# Editing a minibinder against the chaperone modulator CbpM

The starting design is a helical minibinder of 78 residues, aimed at CbpM from Fodinicurvata.

Target sequence: MQGGDAVPLTLQDIVEQTRAAGLEISETEVRSYVSENWVLAEVREDTYYFDEADAARVKLIVELKRDMAVNDEAVPVILNLLDQLYGMREVLEDIGLAVERLPPSLRRELEDCLARVPGKS

Starting design: SSISLEELRERIRELAEEFGESDPELQRIVDELKRDFEDAIDRFGPTLSEEALALVTEVFEGIAYFLRVLKALKELRQ

Backbone model:
Amino acid sequence: MQGGDAVPLTLQDIVEQTRAAGLEISETEVRSYVSENWVLAEVREDTYYFDEADAARVKLIVELKRDMAVNDEAVPVILNLLDQLYGMREVLEDIGLAVERLPPSLRRELEDCLARVPGKS
Amino acid sequence: SSISLEELRERIRELAEEFGESDPELQRIVDELKRDFEDAIDRFGPTLSEEALALVTEVFEGIAYFLRVLKALKELRQ
Repeated sequence: MQGGDAVPLTLQDIVEQTRAAGLEISETEVRSYVSENWVLAEVREDTYYFDEADAARVKLIVELKRDMAVNDEAVPVILNLLDQLYGMREVLEDIGLAVERLPPSLRRELEDCLARVPGKS
Repeated sequence: SSISLEELRERIRELAEEFGESDPELQRIVDELKRDFEDAIDRFGPTLSEEALALVTEVFEGIAYFLRVLKALKELRQ
């Protein structure tokens, strides 16, 4: 179990969490997402285990397919673009934390610089 | 608010031009990004729903913002 002490989620936990969010899904569908590599599951003794990020990814896939009518060929392409965005947001968060540790005059200089960057709205 | 597919293509081209004189590593990242988005648009653009196009557009704009932040930070200390 990578990176922590969190209790892993089973396939049934994924189905239940997704339905609780108002998104219908079956165990067969979750298995198909794994077989397509749209979500990566840990396998222990022929059983799939997931973390909370995987649960969020399943909900996203259901939303893409059901609410946005994304076809199966486009799903992995859109997921890859989203992965790139989320990776970059993580770097921005890390930069923000590092900036907070700078001497006050340098921090103000960087904050002034960043304020000039057009927003993403 | 969503933009049209044609408008998204134009914004992708404009981003590549914006970075045309920048650091070579940033240029390479932007060119790869342009290729990825243009490929998605070419393959799936006409069949994307308005909601899916809006999502793809938001993703592009978020990545563009990140790249502009990186560019601004690199220029601050030159």

The binder lays its second and third helices against a largely hydrophobic, helical surface. On helix 2, F37 and F44 meet the target's L81 and V77 respectively, while D36 hydrogen-bonds to its Q84. Helix 3 runs from the target's M68 past L85, M88 and L92 to L114. All structures and binding changes here are a computational model's predictions, not observations.

Each step edits the best design so far, called the parent sequence, and is compared with it.

1. Q: In which direction does F66W push predicted binding? A: Sharply downward. On binder helix 3, F66 rests against the target's M88, V91 and L92. Tryptophan keeps these contacts and adds a hydrogen bond to the M88 backbone, but the binder's Y65 and V69 lose contacts nearby. The larger ring may displace its neighbours.

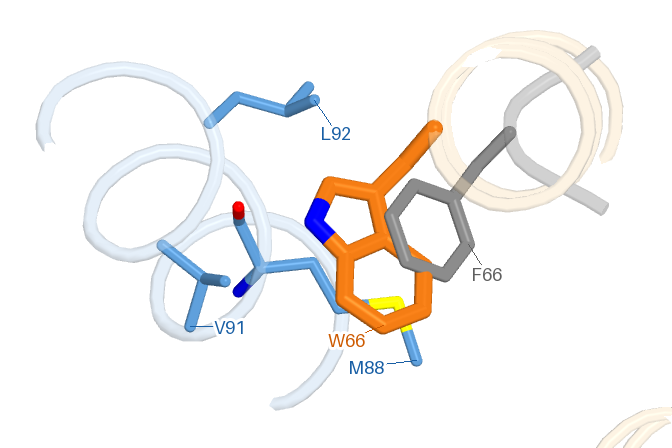
F66W beside the target's M88, V91 and L92, with the old side chain gray, the new one orange and target residues blue. The close-ups each come from a single predicted structure, whose polar contacts are dashed; the text goes by what most predictions agree on, which may be fewer bonds.

2. Q: Does F44E improve on the parent sequence? A: No, predicted binding declines steeply. The phenylalanine on binder helix 2 covers the target's E73, A74 and V77; with glutamate, the model cannot place the binder reliably. Removing a hydrophobic ring and putting negative charge near E73 could both hurt.

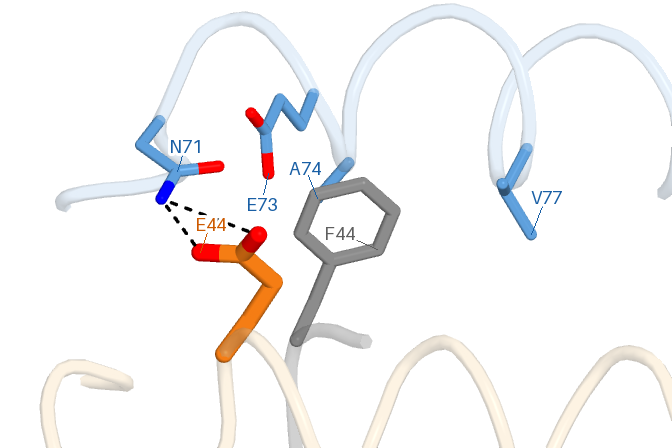
F44E with the target's N71, E73, A74 and V77.

3. Q: Is V59T+I63Y+F66Y favourable or unfavourable? A: Unfavourable, the model predicts. All lie on binder helix 3. T59 retains valine's contacts with the target's L81, L82 and L85, Y63 extends to its Q84, and Y66 trades its V91 for L85 and R89. Adding hydroxyls along a greasy surface may be costly, though no edit can be singled out.

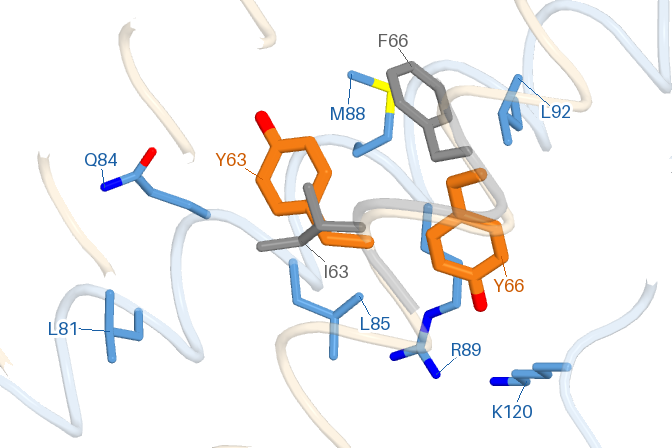
F66Y and I63Y amid the target's L81, Q84, L85, M88, R89, L92 and K120.

4. Q: Is V69L tolerated without loss of predicted affinity? A: No, the loss is large. Leucine on binder helix 3 touches the target's L92, L114 and V117, just as valine does, while the binder's Y65 loses L92. The contacts barely explain the drop; perhaps the space is too tight for leucine.

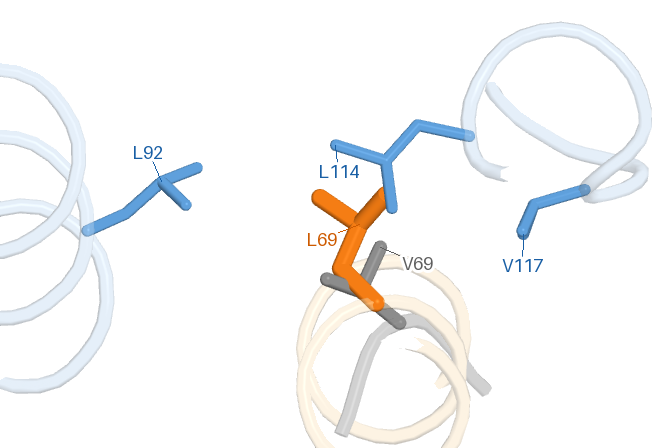
V69L against the target's L92, L114 and V117.

5. Q: Which way does L76F move predicted binding? A: Upward. Just beyond binder helix 3, leucine contacts the target's E109, L110 and C113, and phenylalanine also reaches L106. The binder's L73 gains the target's L110, although V69 loses V117. The ring probably covers more hydrophobic surface at this end of the interface. L76F joins the parent sequence.

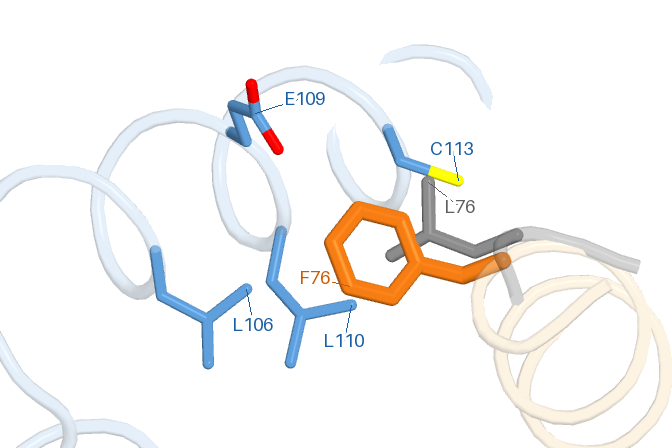
L76F with the target's L106, E109, L110 and C113.

6. Q: Is the F19L version expected to bind better than the parent sequence? A: No, the two are on a par. Position 19 lies on binder helix 1, where neither side chain makes lasting contact with the target, which probably explains the indifference. F19 stays.

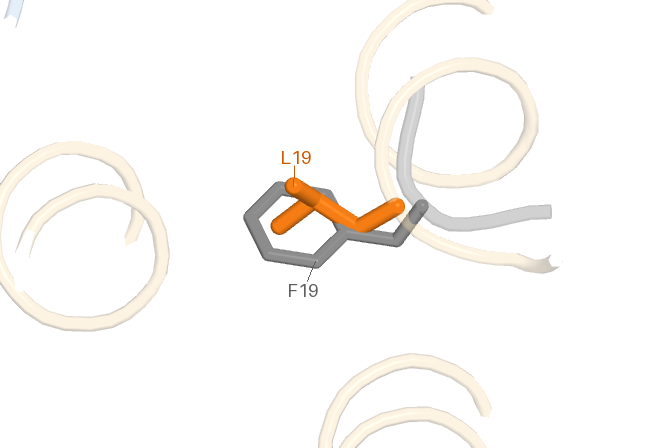
F19L, with no target residue close enough to draw.

7. Q: Does E38Q+L55F+I63T help or hinder? A: Neither; the prediction looks neutral. Binder position 38, on helix 2, stays clear of the target. On helix 3, F55 adds the target's L60, L64 and I78 to leucine's M68 and L82, while the smaller T63 keeps M88 but gives up L85. Gains and losses may cancel, and the parent sequence stands.

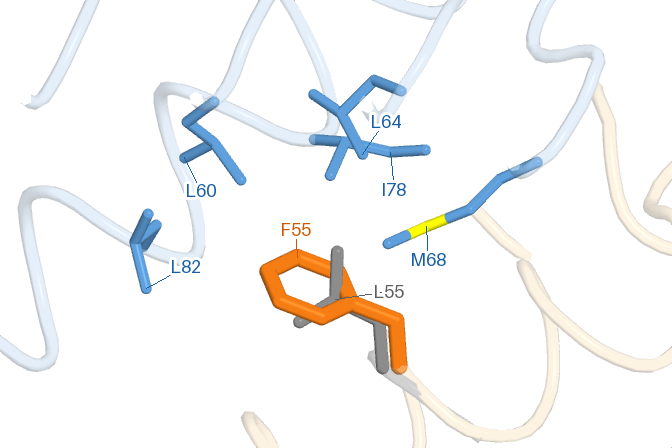
L55F among the target's L60, L64, M68, I78 and L82.

8. Q: Is E51K+V59I+F66Y tolerated? A: Yes, with predicted affinity about unchanged. Along binder helix 3, K51 still touches the target's M68, and I59 still meets its L81, L82 and L85. Y66 exchanges the target's V91 for L85 and R89, hydrogen-bonding to the latter. The binder's L67 and L70 gain contacts while L55 and Y65 lose some. With no net benefit, nothing is kept.

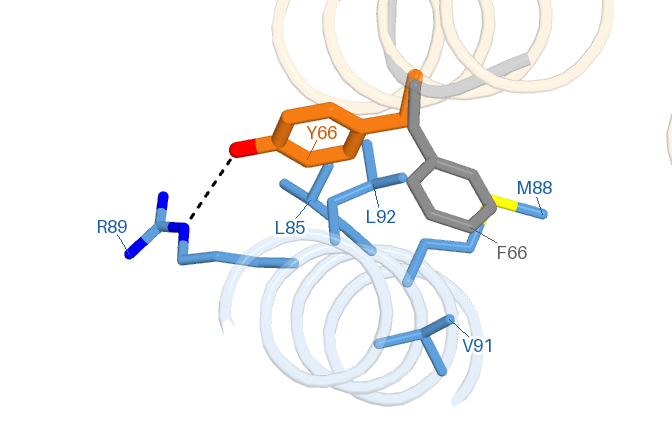
F66Y near the target's L85, M88, R89, V91 and L92.

9. Q: Where does A40I+F44Y+A72S send predicted binding? A: Far downward, leaving no dependable bound arrangement. In the parent sequence, A40 on helix 2 grazes the target's V77 and L81, close to where F44 sits, and A72 on helix 3 grazes its C113, L114 and V117. Crowding by isoleucine or poorly placed hydroxyls could be responsible, but the effects cannot be separated.

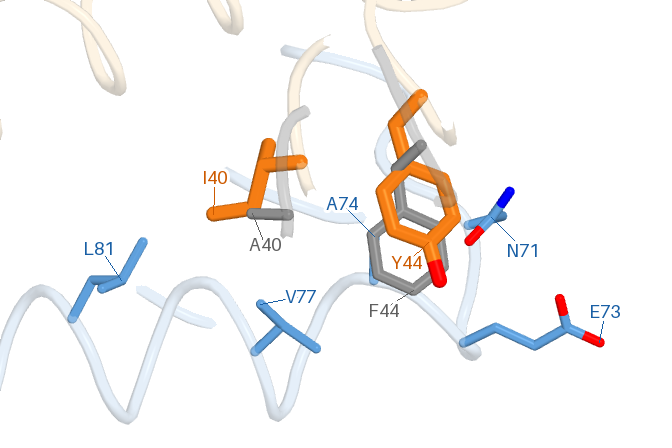
F44Y and A40I with the target's N71, E73, A74, V77 and L81.

10. Q: Does F44L+A52M+L73Y improve on the parent sequence? A: No, predicted binding falls heavily and the binder's placement becomes uncertain. The edits remove the ring at binder position 44 and enlarge two residues on helix 3: A52, which skims the target's M68 and V70, and L73, which nestles against its I95, L110 and L114. Either lost packing or crowding is plausible.

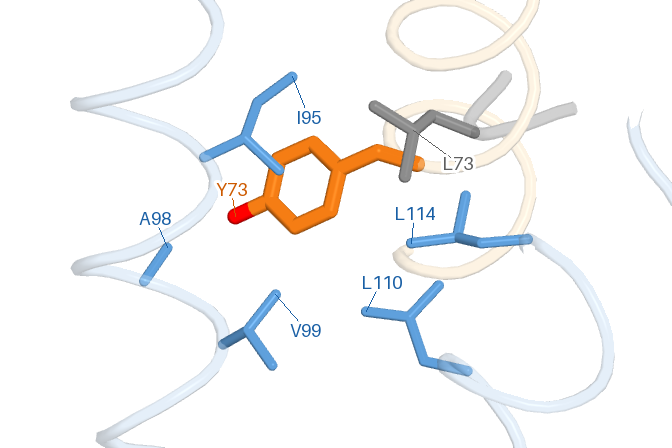
L73Y beside the target's I95, A98, V99, L110 and L114.

11. Q: Is D36Q+F66Y+L70M favourable or unfavourable? A: Favourable, by the model's estimate. On binder helix 2, Q36 keeps the hydrogen bond to the target's Q84 while shedding a charge. On helix 3, Y66 retains the target's M88, V91 and L92, and M70, like leucine, only brushes its I95. These unchanged partners neither explain the gain nor assign credit. All three edits enter the parent sequence.

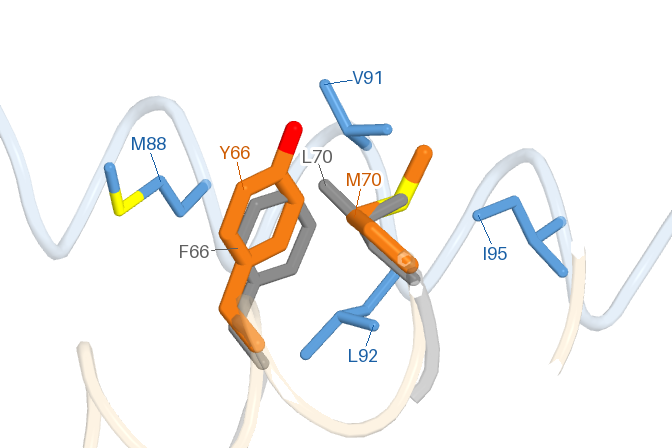
F66Y and L70M with the target's M88, V91, L92 and I95.

12. Q: Is A40G+I63V+Y66W tolerated without loss of predicted affinity? A: No, much is lost. The binder's G40 gives up a faint touch on the target's V77, and V63 loses its L85. W66 again hydrogen-bonds to the target's M88 backbone, but leaves V91. Tryptophan is a suspect, given step 1, though glycine may also loosen helix 2.

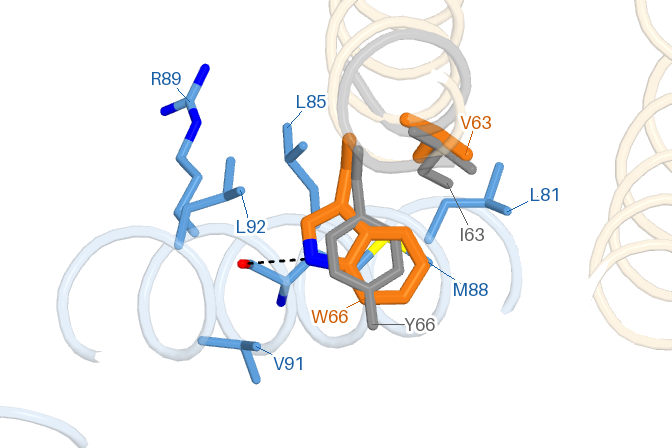
Y66W and I63V amid the target's L81, L85, M88, R89, V91 and L92.

13. Q: In which direction does L33M push predicted binding? A: Nowhere; it stays about level. On binder helix 2, leucine and methionine both make only glancing contact with the target's Q84 and M88. Swapping similar hydrophobic side chains at the rim seems to matter little, and L33 remains.

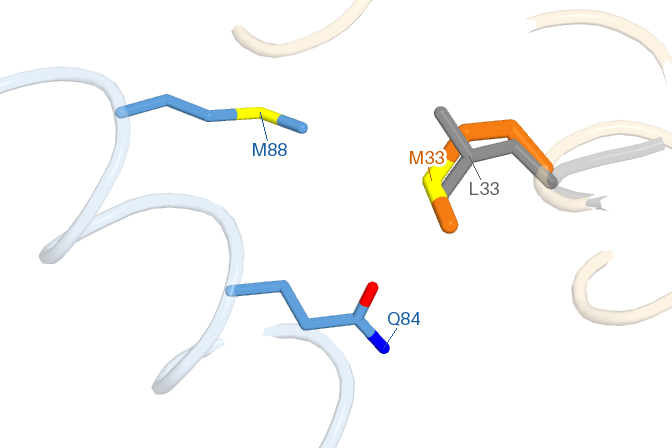
L33M near the target's Q84 and M88.

14. Q: Is A40G+F44L+Y65M expected to bind better than the parent sequence? A: No, far worse. The binder's G40 still skims the target's V77, but L44 no longer reaches it, keeping only E73 and A74. On helix 3, Y65 spans the target's L92, V117, P118 and G119, whereas methionine meets just K120. Losing aromatic cover at both sites is a likely cause.

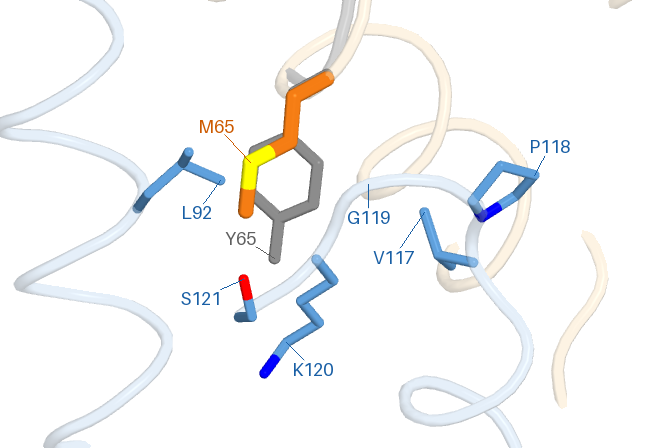
Y65M with the target's L92, V117, P118, G119, K120 and S121.

15. Q: Does Q36L help or hinder? A: It hinders predicted binding. The binder's glutamine hydrogen-bonds to the target's Q84; leucine cannot, and lies only loosely against N80, L81 and Q84. The binder's L33 gains the target's M88, apparently too little to compensate. This spot seems to prefer a polar partner.

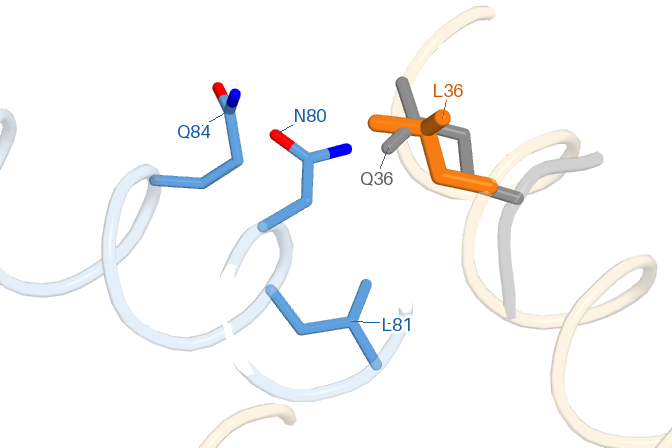
Q36L beside the target's N80, L81 and Q84.

16. Q: Is Q36S+V56Q+Y66F tolerated? A: No, predicted affinity drops greatly. The binder's short S36 loses the bond to the target's Q84. On helix 3, V56 fits against the target's I78, while polar Q56 merely grazes I78 and L81. F66 keeps tyrosine's partners, so suspicion falls mainly on the other edits.

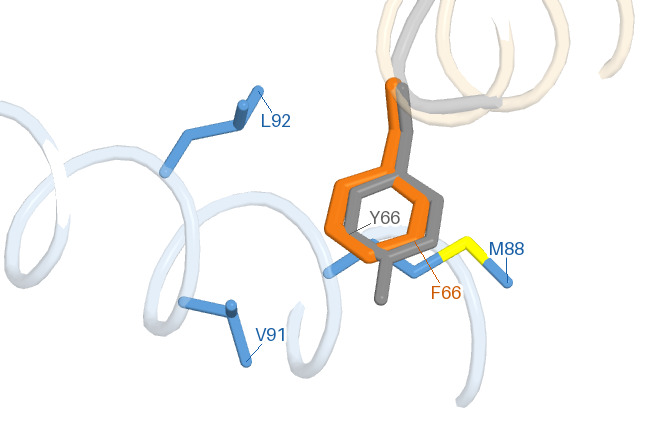
Y66F against the target's M88, V91 and L92.

17. Q: Which way does Q36E+L55F+R77A move predicted binding? A: Downward. The binder's E36 preserves the bond to the target's Q84, and F55 spreads out as in step 7. In the binder's tail, however, alanine forfeits R77's contact with the target's L106 and its salt bridge to E109. The binder's Y66 also shifts from the target's V91 toward L85 and R89. The missing bridge may contribute, as may the charge at 36.

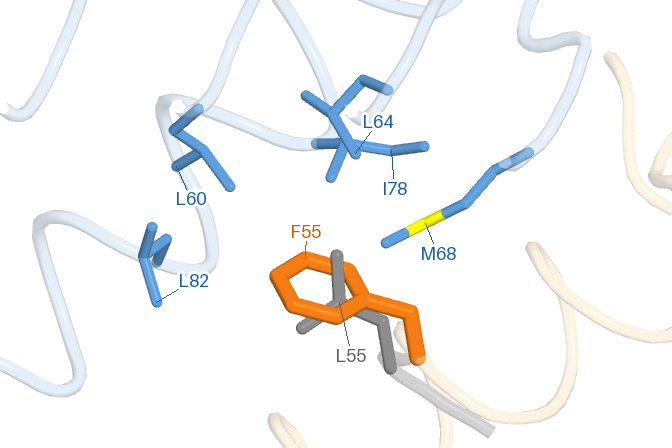
L55F surrounded by the target's L60, L64, M68, I78 and L82.

18. Q: Does F44R+T47H+S49W improve on the parent sequence? A: No, predicted binding declines sharply, with no trustworthy placement. Around the end of binder helix 2, the edits replace the F44 ring, T47 near the target's N71, and the loop residue S49, which hydrogen-bonds to the target's M68 backbone. Arginine could in principle pair with the target's E73, but seems a poor cover for A74 and V77. The individual effects remain unknown.

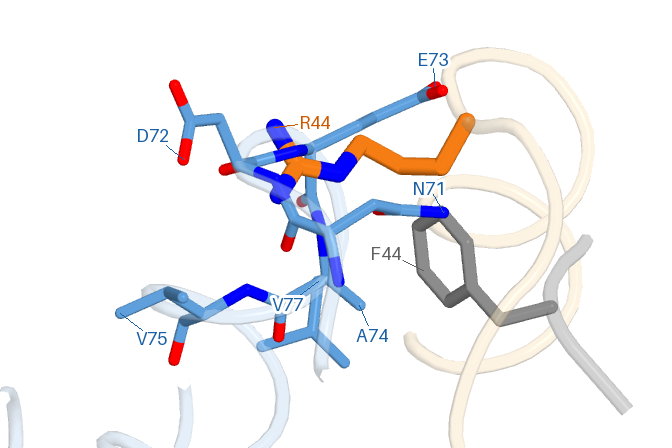
F44R laid onto the earlier design's pose, with the target's N71, D72, E73, A74, V75 and V77.

The best design carries D36Q+F66Y+L70M+L76F, from steps 5 and 11. It is predicted to bind far better than the start, and the model is confident of its interface.

Final design: SSISLEELRERIRELAEEFGESDPELQRIVDELKRQFEDAIDRFGPTLSEEALALVTEVFEGIAYYLRVMKALKEFRQ

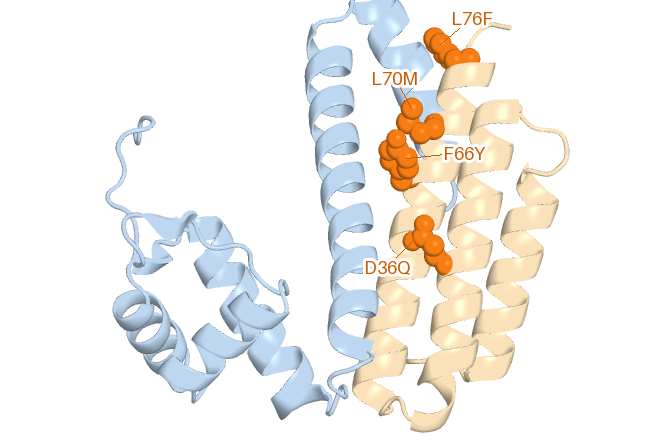
The whole final complex, target pale blue and binder pale orange, with side chains that differ from the start as orange spheres.

What does this target want? The predictions favour a long hydrophobic face with aromatic residues at specific sites. Binder F44 covers the target's A74 and V77, and every variant replacing it fares much worse, though only F44E is tested alone. Position 66 suits tyrosine or phenylalanine against the target's M88, V91 and L92, with binder Y65 alongside. Phenylalanine at 76, reaching the target's L106, is the one gain traceable to a single edit. Aliphatic residues at binder positions 55, 56, 59, 63, 69 and 73 complete the face.

At the edges, the predictions favour a hydrogen-bonding side chain such as glutamine at 36, facing the target's Q84. The final model also retains the S49 bond to the target's M68 backbone, and pairs binder R43 and R77 with target E73 and E109 respectively.

The edits to avoid are glutamate at 44, tryptophan at 66, and leucine at 36 or 69. Extra bulk appears useful where it reaches new hydrophobic surface, and risky where the existing side chain already meets the same partners.